# Design review: a minibinder for ribosomal RNA large subunit methyltransferase H

The target was ribosomal RNA large subunit methyltransferase H from Candidatus Peregrinibacteria.

Target sequence: MHRITLLCVGPIKTKWIAEGCAHFLERLGHAVRMEVIEVPASKQTDPAKQREEESQRILAALEKREGDVWVLDESGKAQTSPAFASSLGALRDTGRTIIFVLGGAYGLTDPIRKRAHRVLKLSDMTFPHELCRLIFLEQLYRVTEINKGSGYHHA

Starting binder: GLEEKLKKLLEAAEKGDPNIVVAAFAFFASEPGFSKEEEKTVKEILRVIVKRFGDSETYKFMKKILKKHPEHPPYVLKMLEKVEKELS

Predicted complex (target, then binder):
């Protein structure tokens, strides 16, 4: 099974969002070997310091891992589900692990984007960071189902 | 503004973008309320979602999970139930 890592800032505190994330993670586990790594949220009250501290924790986690780094950020390129599925399938066929990176409430610093092999945008709309994880996990599940030909994606 | 976000959601729904199901439900669950005019757009978005995606696993799951967690404003589920009845 293709190995996929989600590197994010956690945990999810809102109960219905946490339940939604767990649901799609369970479904993903039938198609991919999924790993979720939550770096601790920063205790800094200043947004810029929180973003910096969380980004440093993400960078440290990336140094311990090999793979294609795909950063989820508003500055990235939007993709349709079929285009995302094609990109994921192409990388799966090389045997490389994908490491998805999702920031916390205040986002990511430039060094993380510069480390990225790709920078992707989840949506043209801005969502709170917990919802971004839920939306991402559903999109990833949809993409894996497209690649299996299961018919889950009925666009 | 809020009106622009609703227009973007409606456009995505009309294009048949399946990502709209989670995005729309999450957005509606997080808003405290809508004006009378905004509710017309919310209802239209829900009509398109139910028509195109009402049989989807994601739609059924989102509806189920929002019912289990009533701490969000209940008007979305009430409006959704009306739309489902109208389209049945």
């Amino acid at each position: 099974m293709h190995r996929i890592t989600l590197l994010c800032v956690g945990p999810i505190k809102t109960k219905w969002i946490a339940e939604g994330c767990a649901h799609f993670l369970e479904r993903l586990g039938h198609a991919v070997r999924m790993e979720v790594i939550e770096v601790p949220a920063s205790k800094q009250t200043d947004p810029a310091k929180q973003r910096e501290e969380e980004s440093q924790r993400i960078l440290a986690a990336l140094e311990k891992r090999e793979g294609d780094v795909w950063v989820l950020d508003e500055s990235g390129k939007a993709q349709t589900s079929p285009a995302f599925a094609s990109s994921l399938g192409a990388l799966r066929d090389t045997g490389r692990t994908i490491i998805f990176v999702l920031g916390g409430a205040y986002g990511l610093t430039d060094p993380i984007r510069k480390r990225a092999h790709r920078v992707l945008k989840l949506s043209d709309m801005t969502f709170p960071h917990e919802l971004c994880r839920l939306i991402f996990l559903e999109q990833l599940y949809r993409v894996t189902e497209i690649n299996k030909g299961s018919g889950y994606h009925h666009a | 503004g809020l009106e622009e976000k609703l227009k973007k959601l409606l456009e995505a729904a009309e294009k048949g973008d399946p990502n709209i199901v989670v995005a729309a439900f999450a957005f509606f669950a997080s808003e405290p309320g809508f004006s009378k005019e905004e509710e017309k757009t919310v209802k239209e978005i829900l009509r398109v979602i139910v028509k195109r995606f009402g049989d989807s696993e994601t739609y059924k799951f989102m509806k189920k999970i929002l019912k289990k967690h009533p701490e969000h404003p209940p008007y979305v589920l009430k409006m959704l139930e009306k739309v489902e009845k109208e389209l049945s």

None of these binders was made or assayed; all structures and binding effects were computed.

## Step 1: Positions 19 and 68

The starting binder, the first reference, received N to L at position 19 and K to M at position 68. N19 had rested against target Q139, and K68 had formed a salt bridge with target E19. The pair was predicted to impair binding and was dropped. L19 reached target S123, F127 and I135 as well as Q139, but M68 only grazed E19. Losing the charge pair may have outweighed the added packing, though neither mutation was tried alone.

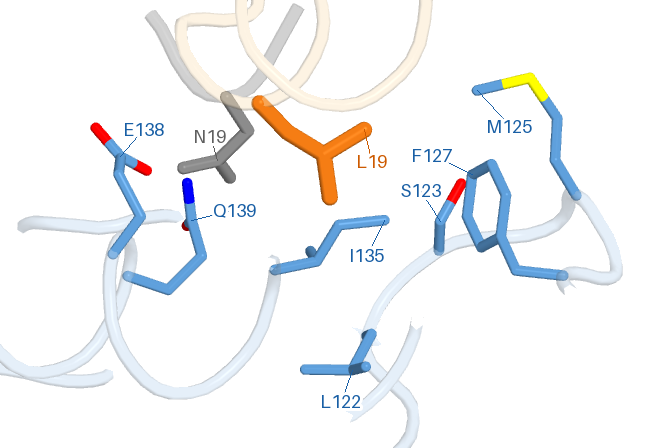
N to L at position 19, with the old side chain gray, the new one orange, and target residues including F127, I135 and Q139 blue. The close-ups each come from a single predicted structure, whose polar contacts are dashed; the text goes by what most predictions agree on, which may be fewer bonds.

## Step 2: Position 17

D to P at position 17 replaced a loop residue with no lasting target contact. The mutation was expected to hurt, and the reference stood. P17 brushed target H153 and binder S56 met target A155, while binder T58 lost its hold on target E138. Proline restricts the backbone, which may have altered how the helices sat.

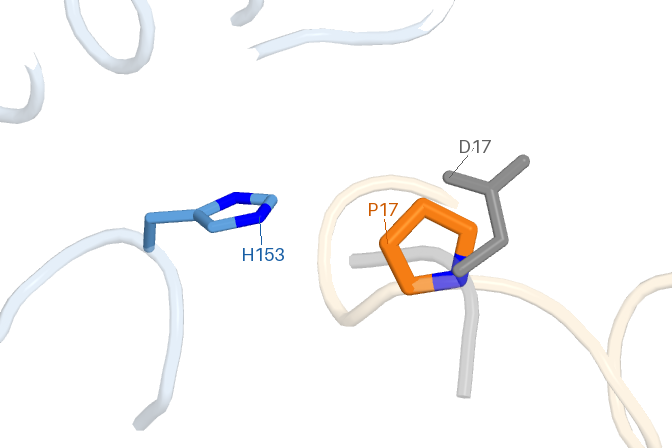
D to P at position 17, beside target H153.

## Step 3: Position 5

K to N at position 5 changed a helix 1 residue that lay against target M125. This was predicted to improve binding and became the reference. N5 kept that contact and hydrogen-bonded to the backbone of target T126. Binder K8 gained a hydrogen bond to the target's D124 backbone, as did binder N19 to target S81, although binder T58 lost its bond to target E138. The short amide probably suited the exposed backbone of this target loop.

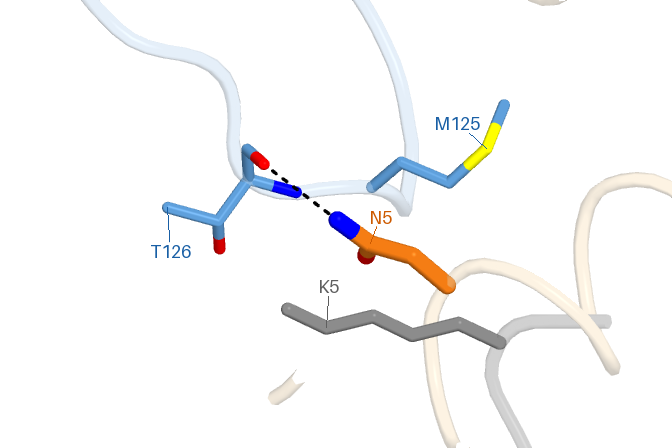
K to N at position 5, with target M125 and T126.

## Step 4: Position 61

F to N at position 61 removed a helix 4 ring that covered target G20, H23 and F24. By the model, the variant was less likely to bind, and it was set aside. N61 touched only H23, with a hydrogen bond, while binder H72 met target W16. A small polar group apparently could not replace broad aromatic packing.

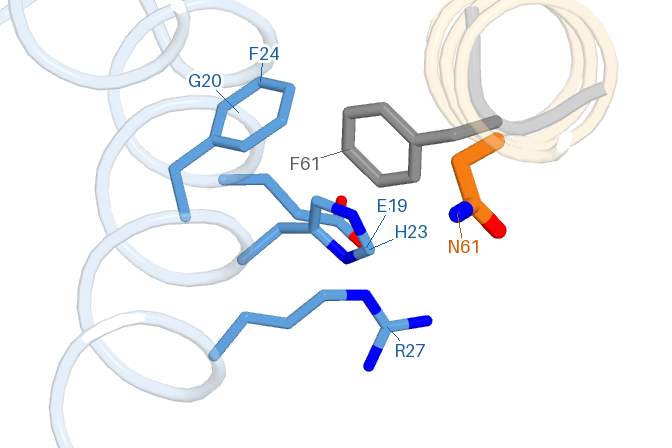
F to N at position 61, facing target G20, H23 and F24.

## Step 5: Positions 8 and 69

This step combined K to R at position 8 with H to T at position 69. K8 had contacted target M125 and bonded to the D124 backbone; H69, in a loop, had lain against target K15 and W16 and hydrogen-bonded to E19. The combination was expected to hurt and was not kept. R8 retained only M125 and T69 only W16. Binder N5 lost its bond to target T126, and binder P18 lost contacts with target R142 and H153. The lost hydrogen bonds were a plausible cause, but neither mutation could be singled out.

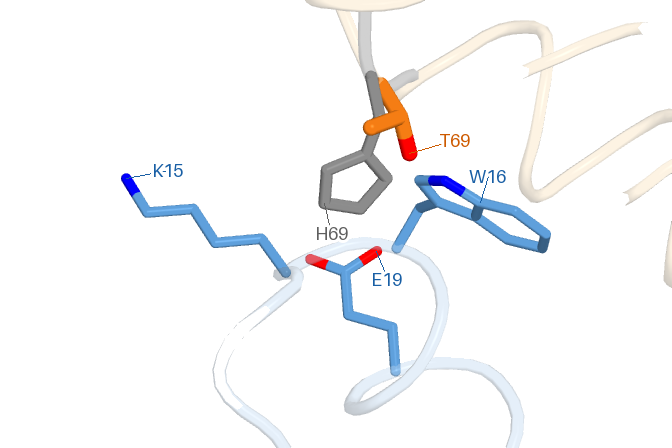
H to T at position 69, near target K15, W16 and E19.

## Step 6: Positions 9 and 26

L to F at position 9 came with A to R at position 26. L9 had touched target M125, and A26, on helix 2, had sat against target W16 and L131. Binding was predicted to be severely impaired, so the reference stayed. The binder could not be placed reliably, leaving its contacts unknown. A long, charged arginine might fit poorly against that hydrophobic patch, but the bulkier F9 could also have been responsible.

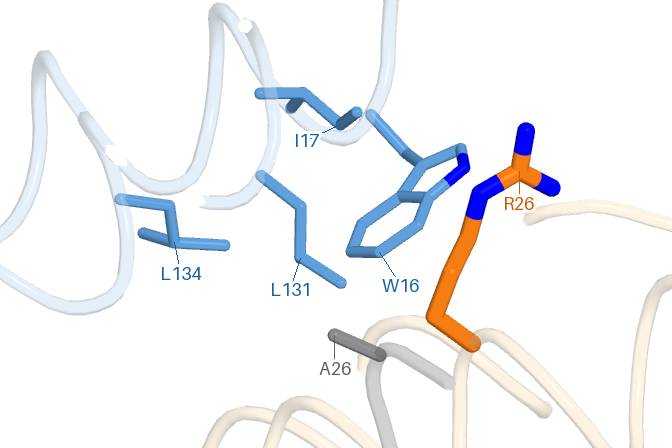
A to R at position 26, with target W16, I17, L131 and L134.

## Step 7: Position 23

A to G at position 23 removed a methyl group in light contact with target F127 and I135. The model made this binder less likely to bind, and it was discarded. G23 kept the same faint contacts, while binder N5 lost its bond to target T126. The local contacts explained little; glycine's flexibility may have weakened helix 2 here.

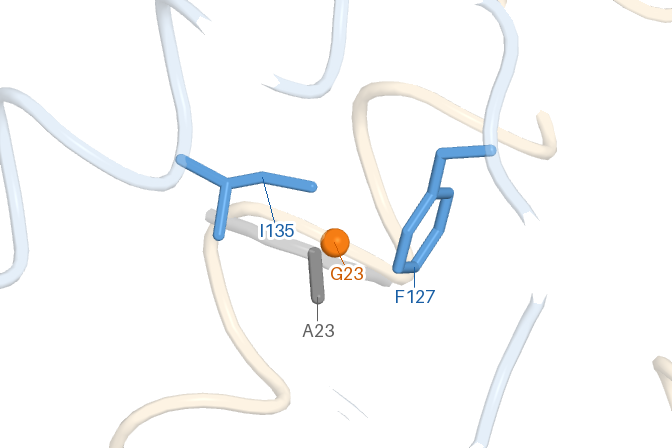
A to G at position 23, beside target F127 and I135.

## Step 8: Position 65

I to L at position 65 altered a helix 4 residue lying against target W16 and E19. The mutation was expected to help and was carried forward. L65 touched the same residues, so the contacts did not explain the gain. Leucine, unbranched at the beta carbon, generally suits helices better, which may have mattered.

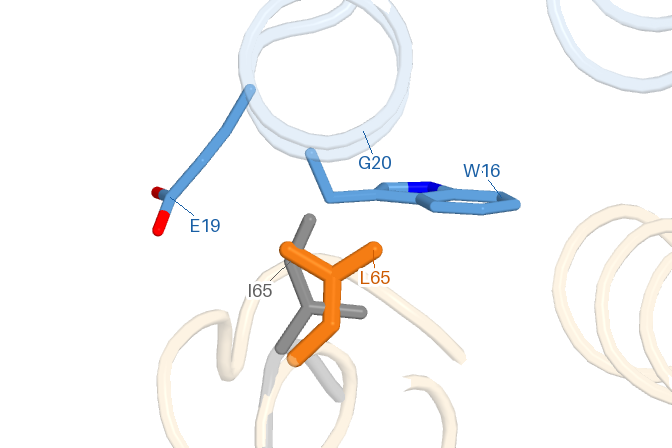
I to L at position 65, with target W16, E19 and G20.

## Step 9: Positions 27 and 61

F to Y at position 27 was paired with F to L at position 61. F27, on helix 2, had leaned on target F127, and F61 on target G20, H23 and F24. The pair was expected to hurt badly and was rejected. Y27 added target M125, L61 lost G20, and binder N5 lost its bond to target T126. Step 4 made the missing ring at position 61 the likelier cause, without proving it.

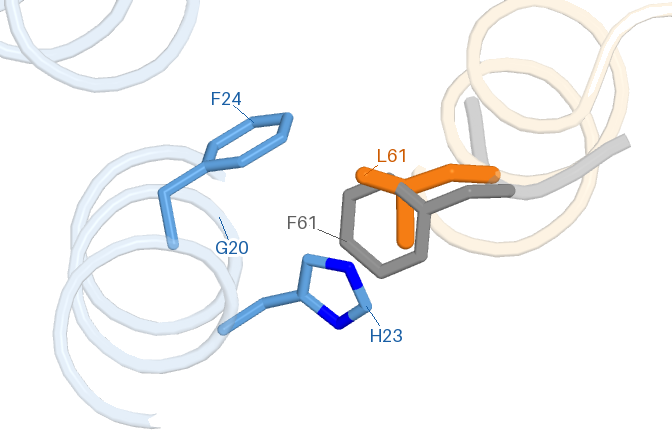
F to L at position 61, opposite target G20, H23 and F24.

## Step 10: Positions 61 and 71

Next came F to T at position 61 and E to W at position 71. F61 had spanned target G20, H23 and F24, while loop residue E71 had skimmed target K15 and W16. The mutations were predicted to impair binding, and neither was retained. T61 contacted only H23, with a hydrogen bond, and W71 hardly reached W16. Binder N5, K8 and P18 also lost contacts. This again fitted a need for the ring, although W71 may have contributed.

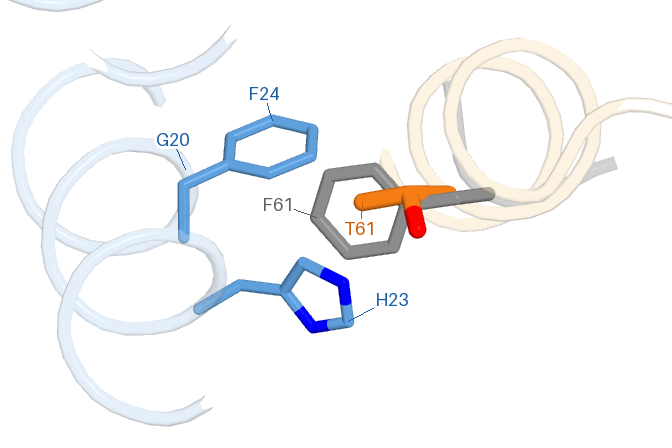
F to T at position 61, with target G20, H23 and F24.

## Step 11: Positions 27 and 58

F to Y at position 27 was combined with T to A at position 58. F27 had contacted target F127; T58, on helix 4, had touched target E138 and hydrogen-bonded to Y152. By the model, this design was more likely to bind, and it became the reference. Y27 stayed on F127, A58 only brushed target E138, R142 and Y152, and binder V22 lost target I135. These contacts did not account for the gain. Perhaps the threonine hydroxyl had not repaid the cost of shedding water, but neither mutation was isolated.

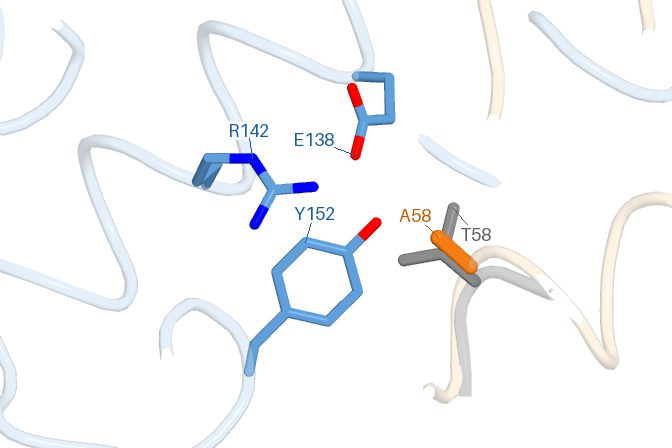
T to A at position 58, near target E138, R142 and Y152.

## Step 12: Position 5

N to D at position 5 replaced the amide that touched target M125 and bonded to the T126 backbone. This was expected to hurt, so N5 remained. D5 kept M125 but lost the hydrogen bond, and binder E71 stopped packing against target W16. Aspartate matches asparagine in size but normally cannot donate a side-chain hydrogen bond. Together with the lysine result, this suggested a preference for a short, neutral donor.

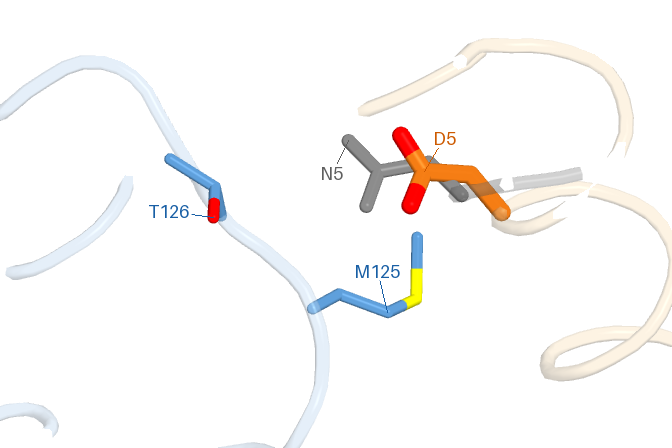
N to D at position 5, beside target M125 and T126.

## Step 13: Position 19

N to R at position 19 changed a helix 2 residue that hydrogen-bonded to target S81 and R142 and touched Q139. Predicted binding was about the same, and the reference was retained. R19 kept Q139 and bonded instead to the backbone of target Q79, while binder A26 lost target L131. One polar arrangement seemed to substitute for another.

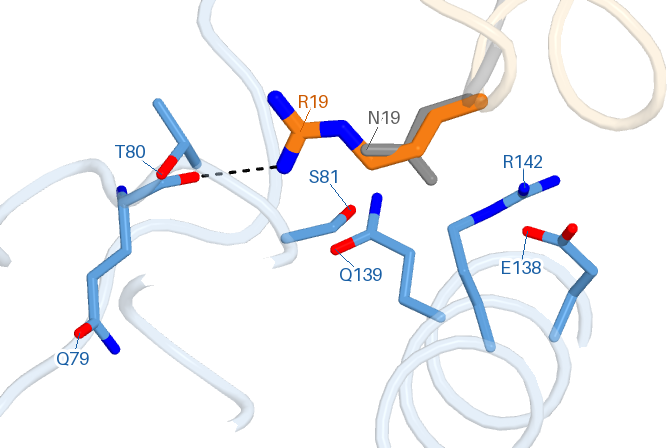
N to R at position 19, among target Q79, S81, Q139 and R142.

## Step 14: Positions 22 and 72

V to L at position 22 accompanied H to E at position 72. V22, on helix 2, had nestled against target L134 and E138; loop residue H72 had grazed target W16. By the model, the variant was far less likely to bind, and it was dropped. L22 added target I135, E72 made no stable contact, and the binder shifted. New contacts formed, but binder N5 and K8 lost their bonds to the target backbone. The larger leucine may have levered the binder out of position, though the new charge could not be excluded.

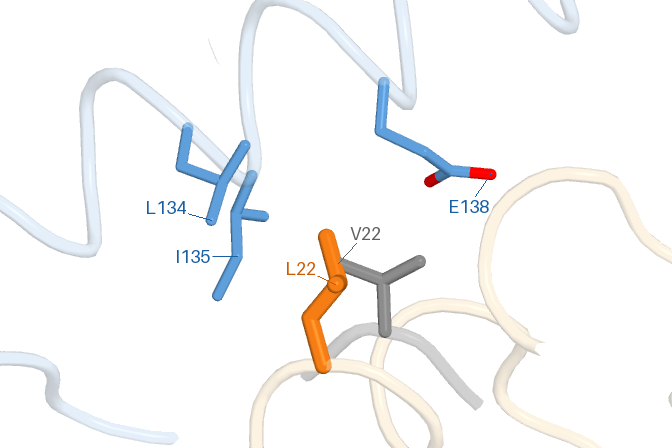
V to L at position 22, facing target L134, I135 and E138.

## Step 15: Positions 19 and 26

N to R at position 19 was tried with A to G at position 26. N19 had engaged target S81, Q139 and R142, and A26 target W16 and L131. The pair was expected neither to help nor to hurt and was not adopted. R19 again bonded to the target's Q79 backbone, while G26 made only faint contact with W16 and L131. Since R19 alone had been neutral, the A26 methyl appeared dispensable.

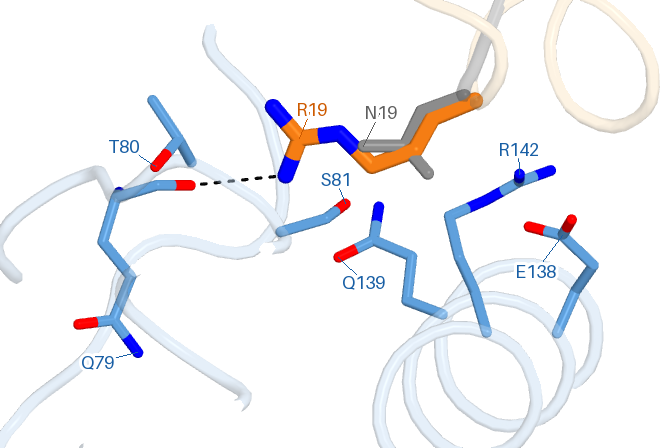
N to R at position 19, with target Q79, S81, Q139 and R142.

## Step 16: Position 23

A to M at position 23 lengthened a side chain resting on target I135. The model left the design about as likely to bind, so A23 stayed. M23 reached both I135 and target F127, and binder A58 met target Y152, but binder V22 lost target L134. The gains and loss may have cancelled.

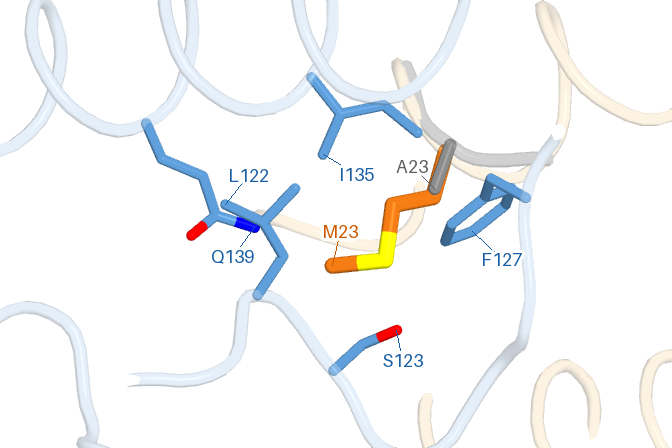
A to M at position 23, near target F127, I135 and Q139.

## Step 17: Position 30

S to Y at position 30 enlarged a helix 2 residue that scarcely reached target W16 and L131. Predicted binding was essentially unchanged, and the reference stood. Y30 lay against target I17, P128 and L131, while binder A26 lost L131 and binder E71 lost W16. The ring seemed to trade existing contacts for new ones.

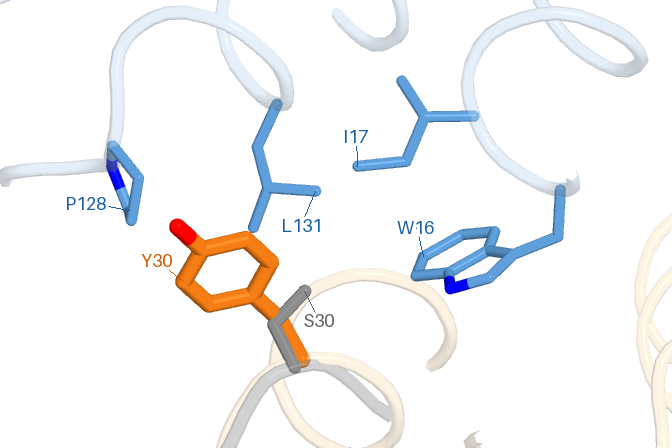
S to Y at position 30, with target W16, I17, P128 and L131.

## Step 18: Position 18

P to D at position 18 changed the start of helix 2, where P18 touched target R142 and H153 and hydrogen-bonded to R142 through its own backbone. The mutation was predicted to impair binding and was not kept. D18 formed a salt bridge with R142 and hydrogen bonds to target H154, and binder D17 engaged target H153 and A155. However, binder N19 lost target Q139 and R142, and binder E57 lost its salt bridge to target R27. Gripping the target's tail may have cost more valuable contacts.

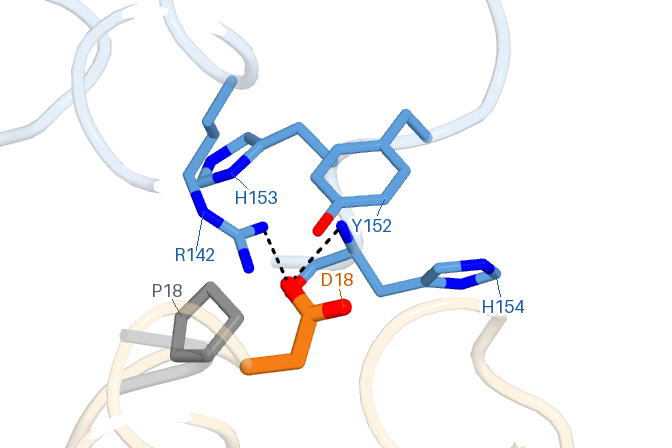
P to D at position 18, beside target R142, Y152, H153 and H154.

## The final design

The best design came from step 11 and was, by the model, far more likely to bind than the start, with a confidently predicted interface. It carried K to N at position 5, F to Y at position 27, T to A at position 58 and I to L at position 65.

Final binder: GLEENLKKLLEAAEKGDPNIVVAAFAYFASEPGFSKEEEKTVKEILRVIVKRFGDSEAYKFMKKLLKKHPEHPPYVLKMLEKVEKELS

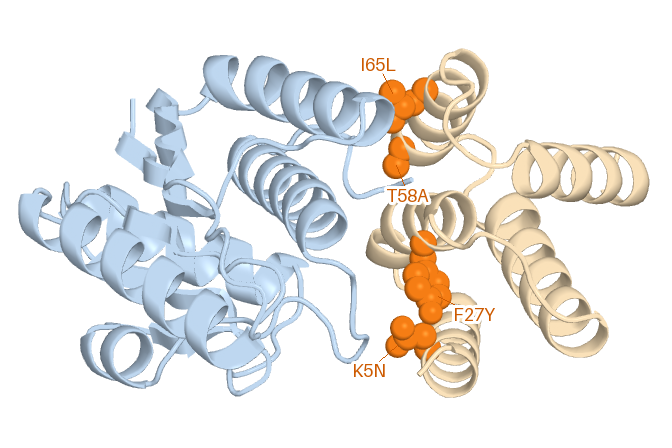
The final complex, with the target pale blue, the binder pale orange, and side chains that differ from the start as orange spheres.

## What the target wants from a binder

Along the target's D124 to T126 loop, the predictions favored hydrogen-bond donors that reached its backbone, binder N5 and K8, with binder L9 against target M125. Every variant that lost the N5 bond fared worse.

On binder helix 2, they favored P18, a polar residue at 19, and compact V22 and A26 against the target surface around L131 and L134. Methionine at 23 and tyrosine at 30 were tolerated without gain. Binder Y27 and A58 were favored as a pair.

On binder helix 4 and the following loop, they favored aromatic F61 across target G20, H23 and F24, leucine at 65, and K68 and H69 as polar partners for target E19. Binder E57 supplied the salt bridge to target R27.

The predictions argued against smaller residues at binder position 61, aspartate at 5 or 18, proline at 17 and glycine at 23. Added bulk at 9, 22 or 26 was suspect, though seen only in paired mutations. Extra contacts brought no predicted benefit unless the main existing ones survived.